The target was 2-phospho-L-lactate guanylyltransferase from Actinomycetota.

Target sequence: MPSATSSCVLIPVKAFSQAKLRLASVLSNLERAELARAMAGIVVSSSAPLPTFVVCEDEEVASWAESVGAKVQWTPGRDLNGAVQEAVDRLQAQGMHRVVVCHADLPFARNLAALALADPTEVILVADRRSQGTNVISVPTGCGFTFSYGAGSFARHQQEATAQGLSLRVEQSASLSWDVDEPEDLQVPDGFEVSSPLLAQGRISAGNLSLAPPQTERQQTE

Starting nanobody, numbered sequentially along the chain: EVQLVESGGGLVQPGGSLRLSCAASGFTFNPLSLIGWVRRAPGKGEELVARLFLLLNSTYYADSVKGRFTISADISKNTAYLQMNSLRVEDTAVYYCARNGFDLDKFELFDIWGQGTLVTVSS

Co-folded model of the target and the binder:
């Protein structure tokens, strides 16, 4: 039975203007917004060829999502867990049997479709680097799995899979475990690559960095 | 083993140009890298002259150098550059290349530094 045609990726995205506040000591307001947008674009690109949905409550994010080929799951007035749960329930009602829920701040994300290749009762988790939070969850729809993002979510999601009688696989992936939220997250070891052509489209153009660089920076092709 | 090596400094007349290079070895620049040029003029403290955020190709310049200096990088050559045009006597300084390091609490953005290259602007 081909299951890839009934699988999708769901990406929660917050307003870009309010993103990555912990980076304020090293990046300007505009740089933080553009970084958030660039990383979200990388995650959307890494979701191909699966249908990709952005769950959001911000109109700029919704317009952006459509511009990069994603579909919008509009969930105003929900916290993260409520927004994801509501979106997954809608996708089940639309015939999706598996949802890969992926955070938007994974600049090295690639090949998310591989996480849709799972047994029908299997939950796949990818933790952050510290095994505290959860960066990716591949989960069957309609199984009663409850999302509980936040501090310590990796352990809670493991417990939830067991409580619902689902089989559990913890996937080790350096590229999917690297989220960017704090200044030390910019200190990336060798071997990580950013693989999205969308980065060429994400130039800074306004605000504290509104002084455009000389044209020579725009001509750099490597 | 981790090094940043600056080159391209020297003596130049006012109104002249120089291009500084910063070659990295022992590590590779990553798109998330923050690369800076900091200068120390005689008898003065450090001044952040320019900074580049590679992922976004986003730049910052000190007011004293805007329109005259350009920071850039070539990730494939593991090298950063500072193009300095319309040089003035007050640009005389030792110029240091720096990268964000493992301890960002010191001088906020940078804790890996090169040894510096001297730029002297004199008629």
């Amino acid at each position: 039975m081909p299951s890839a045609t009934s699988s999708c990726v769901l990406i929660p995205v917050k307003a870009f203007s309010q993103a990555k506040l912990r980076l304020a000591s090293v990046l300007s307001n505009l740089e933080r917004a553009e970084l958030a947008r660039a990383m979200a674009g990388i995650v959307v690109s890494s979701s191909a060829p699966l249908p990709t949905f952005v769950v959001c409550e911000d109109e700029e994010v919704a317009s952006w999502a459509e511009s990069v080929g994603a579909k919008v799951q509009w969930t105003p007035g929900r916290d993260l867990n409520g927004a994801v749960q509501e979106a997954v329930d809608r996708l089940q009602a639309q015939g999706m049997h598996r949802v890969v829920v992926c955070h938007a701040d994974l600049p090295f994300a690639r090949n998310l479709a591989a996480l849709a290749l799972a047994d029908p009762t299997e939950v796949i988790l990818v933790a952050d680097r510290r095994s505290q939070g959860t960066n990716v969850i591949s989960v069957p729809t309609g199984c009663g799995f409850t999302f509980s993002y936040g501090a310590g979510s990796f352990a809670r999601h493991q417990q939830e899979a067991t409580a619902q009688g689902l089989s559990l696989r913890v996937e080790q992936s350096a590229s999917l475990s690297w989220d960017v939220d704090e200044p030390e997250d910019l200190q990336v070891p060798d071997g990580f690559e950013v693989s999205s052509p969308l980065l060429a489209q994400g130039r800074i153009s306004a605000g504290n960095l509104s002084l455009a660089p000389p044209q020579t920076e725009r001509q750099q092709t490597e | 083993e981790v090094q940043l090596v600056e080159s391209g400094g020297g003596l130049v007349q006012p109104g002249g140009s120089l291009r500084l290079s910063c070659a990295a070895s022992g590590f590779t620049f990553n798109p998330l890298s923050l690369i800076g040029w900091v200068r120390r003029a005689p008898g003065k403290g450090e001044e952040l002259v320019a900074r580049l955020f590679l992922l976004l190709n986003s730049t910052y310049y000190a007011d004293s150098v805007k329109g005259r200096f350009t920071i850039s990088a070539d990730i494939s050559k593991n090298t950063a550059y500072l193009q300095m045009n319309s040089l003035r006597v007050e640009d005389t300084a030792v110029y240091y290349c720096a990268r964000n390091g493992f301890d960002l609490d010191k001088f906020e953005l940078f804790d890996i530094w090169g040894q510096g290259t001297l730029v002297t602007v004199s008629s």

Every structure and binding outcome described here came from prediction, not measurement.

The first step introduced N57→G/D105→F into the binder's CDR2 and CDR3, where neither original residue had a steady target contact. With these mutations the nanobody was predicted to bind more tightly, and it became the parent. The pose shifted: G57 grazed target R203, S205, A206, G207 and L209, while F105 lay against target P213 and P214. Binder F102 also gained a backbone hydrogen bond to target S25 and contacts with P183 and E184. Added nonpolar contact may have helped, but neither mutation was tested alone.

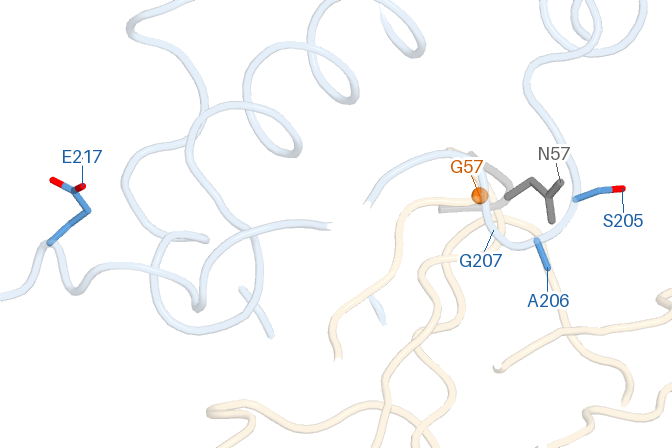
Binder N57→G, with the old side chain in gray, the new residue in orange and target S205, A206, G207 and E217 in blue. Each close-up shows one of several predicted models, with close polar atoms joined by dashes; the discussion ignores those that don't recur across predictions.

L109→F enlarged a CDR3 residue that only brushed target Q187. In the prediction, this mutant looked like a setback, and the parent was kept. The ring made no more of Q187 than leucine had. The pose moved, adding a salt bridge from binder R99 to target D190 but losing contacts with target S25, V26 and L209, probably an unfavorable trade.

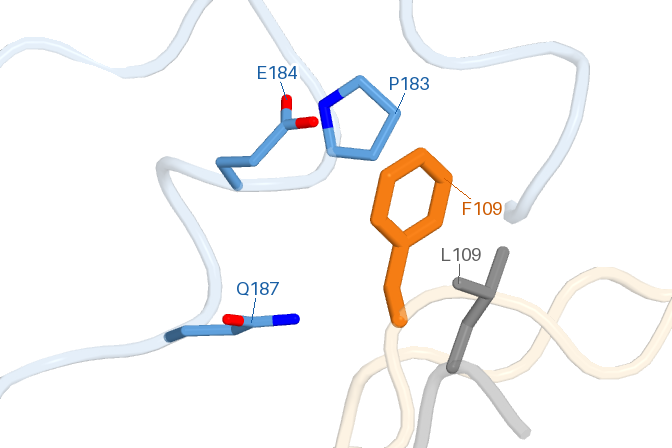
Binder L109→F near target P183, E184 and Q187, with the parent superposed on the variant's pose.

S33→Y replaced a CDR1 serine that had no stable partner on the target. Predicted binding was enhanced, and the mutant became the parent. Y33 rested against target V188 and hydrogen-bonded to its backbone. Nearby, binder F27 gained contact with target D190, while binder N30 met target F108 and hydrogen-bonded to the F192 backbone. Tyrosine apparently spanned a gap that serine could not, steadying the surrounding loop.

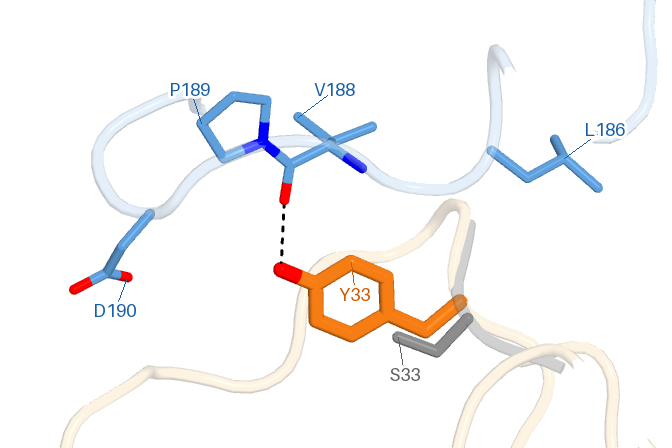
Binder S33→Y with target L186, V188, P189 and D190.

L56→K/D103→S altered a CDR2 leucine lying against target E31, E34 and L209 and a CDR3 aspartate touching target S25. The variant was predicted to show far weaker binding than the parent and was dropped. It could not be placed reliably on the target. Neighboring glutamates might seem to invite lysine, but leucine's packing may have mattered more; the loss of D103 could also have been responsible.

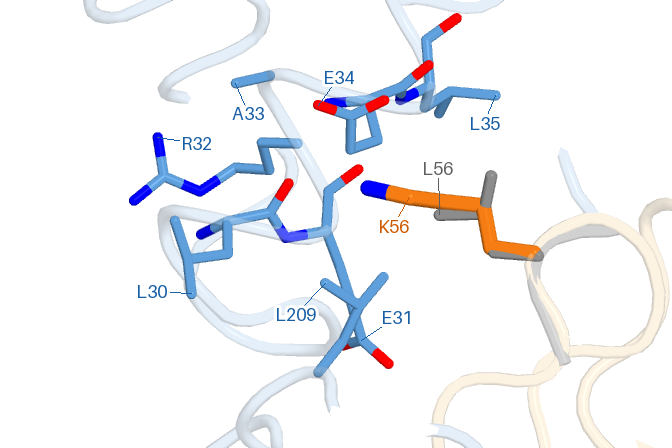
Binder L56→K superposed on the parent's pose, near target E31, E34, L35 and L209.

Y33→D exchanged the tyrosine that contacted target V188 and its backbone for a short acidic residue. The mutation greatly weakened computed binding and was not kept. D33 found no steady contact, the pose shifted, and binder F27 and N30 lost their packing against target D190 and F108. Lost reach was a likely cause, perhaps compounded by repulsion from target D190.

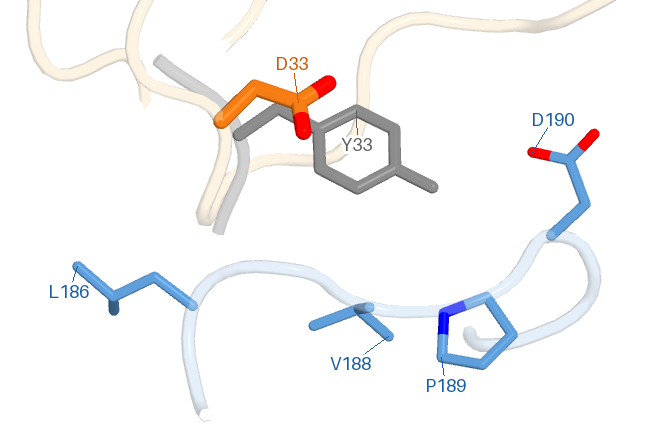
Binder Y33→D with target L186, V188, P189 and D190.

Y33→V put a small hydrophobic residue in place of the same tyrosine beside target V188. With valine, the nanobody was predicted to bind far more loosely, so tyrosine stayed. V33 made no lasting contact, and in the shifted pose binder N30 lost its hydrogen bond to target F192. Serine, aspartate and valine had all failed to engage the target, suggesting that this position needed tyrosine's length and hydroxyl group.

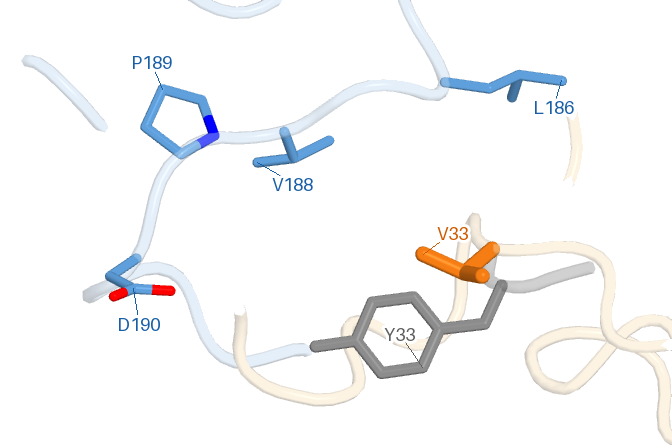
Binder Y33→V with target L186, V188, P189 and D190.

L55→R changed a CDR2 leucine that rested on target L199. The modelled mutant looked like a major setback and was discarded. No dependable pose emerged, but the parent's structure suggested that arginine would bring a charge into largely hydrophobic surroundings, where shedding water is costly.

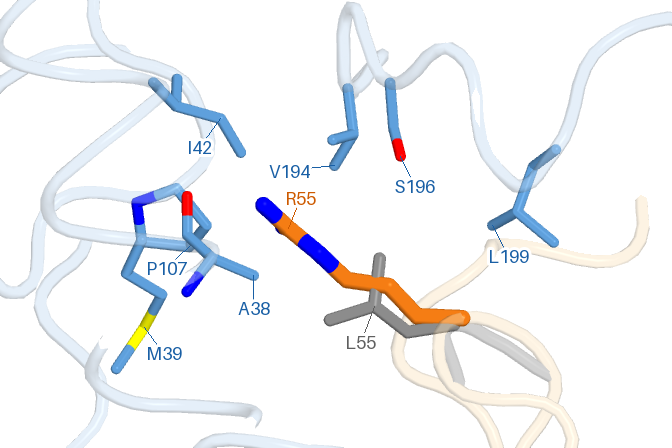
Binder L55→R superposed on the parent's pose, near target A38, I42, P107, V194 and L199.

L34→F/K106→R combined a change at a CDR1 leucine, in light contact with target V26, L27 and L186, with one at a CDR3 lysine lacking steady contacts. Predicted binding was sharply diminished, and the parent stood. F34 settled against target L27, while R106 remained unengaged. Despite gains elsewhere, binder F27 and T28 lost interactions with target D190, and binder L32 lost target L186. The larger ring may have disturbed CDR1, although its effect was not isolated.

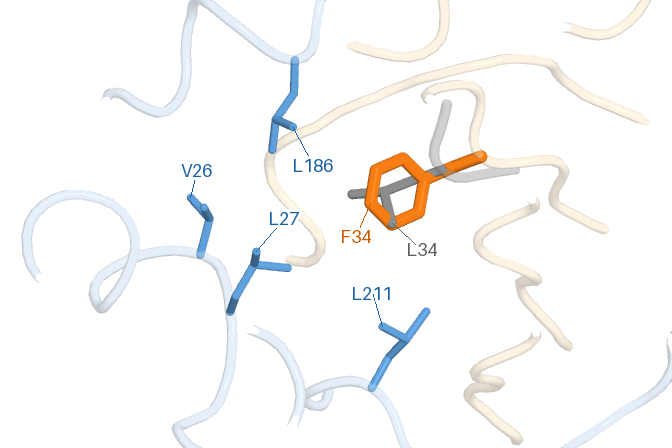
Binder L34→F with target V26, L27, L186 and L211.

R51→L/F105→Y replaced the CDR2 arginine that formed a salt bridge with target E31, along with a CDR3 phenylalanine that had no steady contact in this parent. The variant was expected to bind much more weakly than the parent and was set aside. Its placement was uncertain. Leucine cannot form the salt bridge, a plausible explanation, though a contribution from Y105 could not be excluded.

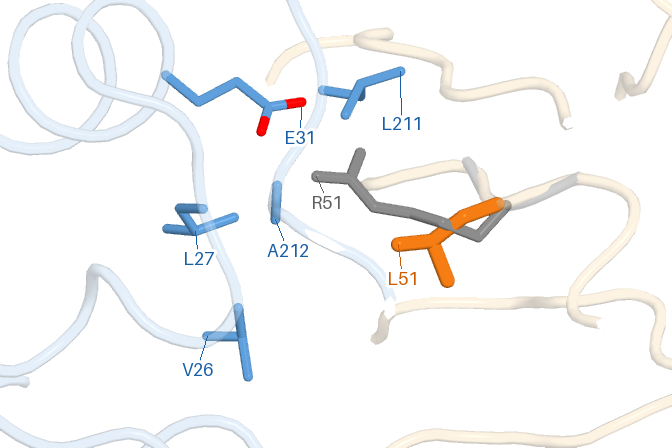
Binder R51→L superposed on the parent's pose, near target V26, L27, E31 and L211.

L32→D/L56→V changed two leucines, the first nestled among target P107, F108, L186 and V188 and the second against target E31, E34 and L209. The pair severely weakened predicted binding and was rejected. There was no trustworthy pose to inspect. A carboxylate in the hydrophobic pocket was probably costly, and shortening residue 56 may have added to the loss.

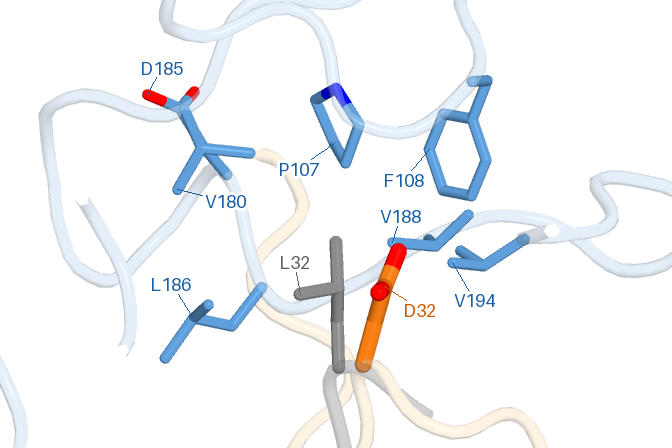
Binder L32→D superposed on the parent's pose, near target P107, F108, L186 and V188.

R51→M/S58→W altered two CDR2 partners of target E31: the salt-bridging arginine and a hydrogen-bonding serine that also touched target L209. This nanobody was computed to bind far more loosely and was not carried forward. Its binding geometry remained unresolved. Removing both polar interactions with E31 was a likely cause, possibly with crowding by tryptophan.

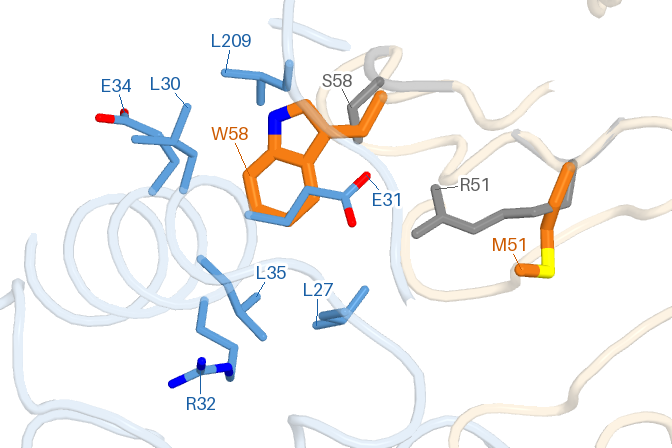
Binder R51→M/S58→W superposed on the parent's pose, near target L27, E31, E34, L35 and L209.

L34→F/L109→M replaced leucines that made only glancing contacts, the first with target V26, L27 and L186 and the second with target Q187. The mutant looked worse in the prediction, leaving the parent in place. F34 pressed against target L27 and L186, and M109 still only skimmed Q187, while binder F53 and N100 lost contact with target L35 and Q187. Both variants containing F34 had thus lost packing elsewhere, hinting at too much bulk, though each carried a second mutation.

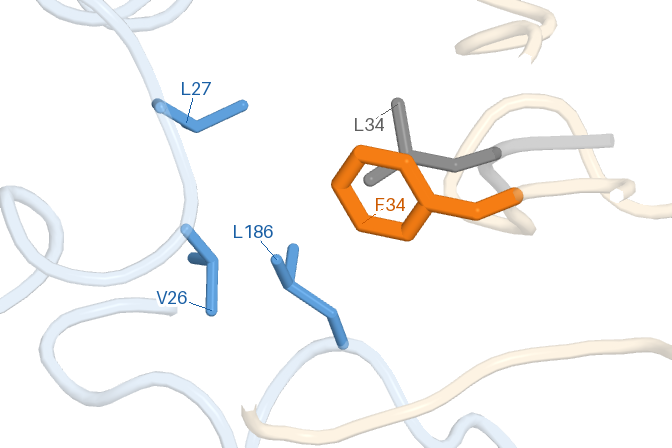
Binder L34→F with target V26, L27 and L186.

R51→N changed only the arginine paired with target E31. Computed binding was greatly diminished, and arginine was retained. The variant had no reliable pose. This single mutation showed the importance of R51 in the model: with leucine, methionine and asparagine all disfavored, alone or in combination, the position probably required a long, positively charged side chain.

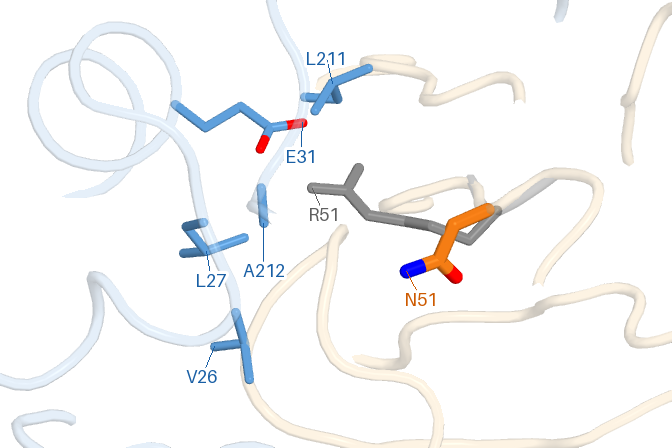
Binder R51→N superposed on the parent's pose, near target V26, L27, E31 and L211.

L55→M/F102→S replaced the leucine on target L199 and a CDR3 phenylalanine that no longer held a steady contact. The variant was predicted to show stronger binding than the parent and took its place. M55 kept target L199 and also reached L35, while S102 made a backbone hydrogen bond to target S25. Binder F27 and Y60 lost contacts with target D190 and L211. Unlike arginine, methionine offered reach without charge, which may have suited this patch, but the gain could not be assigned to either mutation.

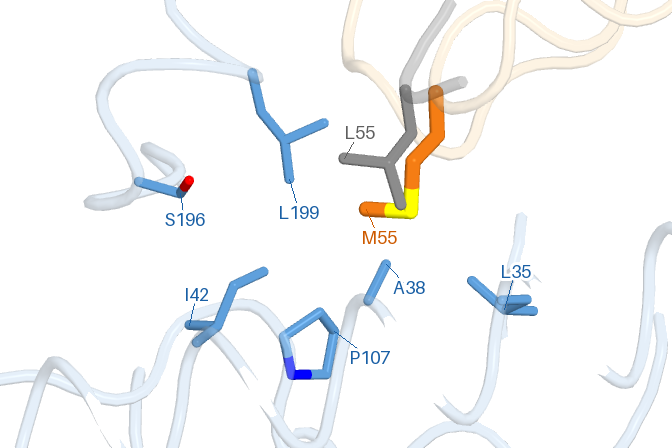
Binder L55→M with target L35, A38, I42 and L199.

K106→S/F107→V shortened two CDR3 residues, neither in steady contact with the target. The pair weakened predicted binding and was not adopted. The new residues were equally unengaged, yet the pose shifted, and despite some gains, binder N30 lost target F108 and F192 and binder L34 lost target V26. Contacts at the mutated positions did not explain this; an altered loop shape was one possibility.

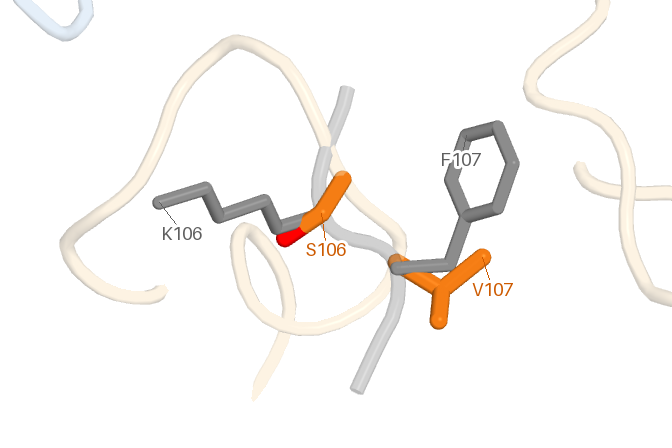
Binder K106→S/F107→V, with no target residue close enough to be drawn.

The best design carried S33→Y/L55→M/N57→G/F102→S/D105→F. Its interface was modelled with confidence, and its predicted binding was far better than that of the starting nanobody.

Final sequence: EVQLVESGGGLVQPGGSLRLSCAASGFTFNPLYLIGWVRRAPGKGEELVARLFLMLGSTYYADSVKGRFTISADISKNTAYLQMNSLRVEDTAVYYCARNGSDLFKFELFDIWGQGTLVTVSS

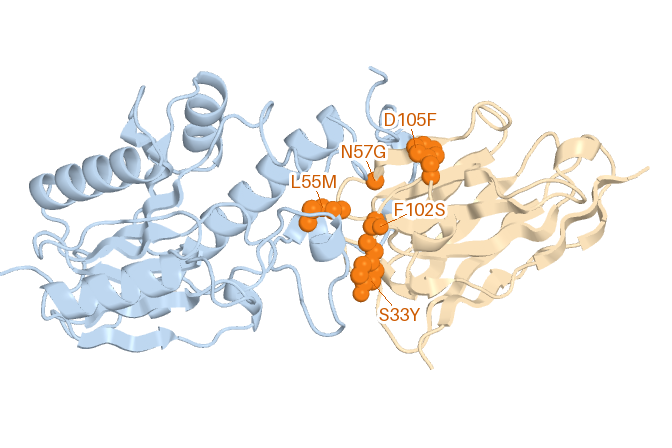
The final complex, with the target in pale blue, the binder in pale orange and side chains that differ from the start as orange spheres.

Overall, the predictions favored an interface carried by the binder's CDR1 and CDR2. In CDR1, this meant hydrophobic L32 among target P107, F108, L186 and V188, and a tyrosine at 33 reaching the V188 backbone, supported by hydrogen bonds from binder T28 and N30. In CDR2, it meant positively charged R51 and small, polar S58 at target E31, with nonpolar residues at 53, 55 and 56 against target L27, E34, L35 and L199. Binder G57, F105, M55 and S102 were favored in the pairs tested. The predictions argued against short side chains at binder position 33, loss of arginine at 51, a positive charge at 55 and phenylalanine at 109. Less certainly, because the mutations came in pairs, they also disfavored charge at 32 or 56, extra bulk at 34 or 58, and trimming 106 and 107.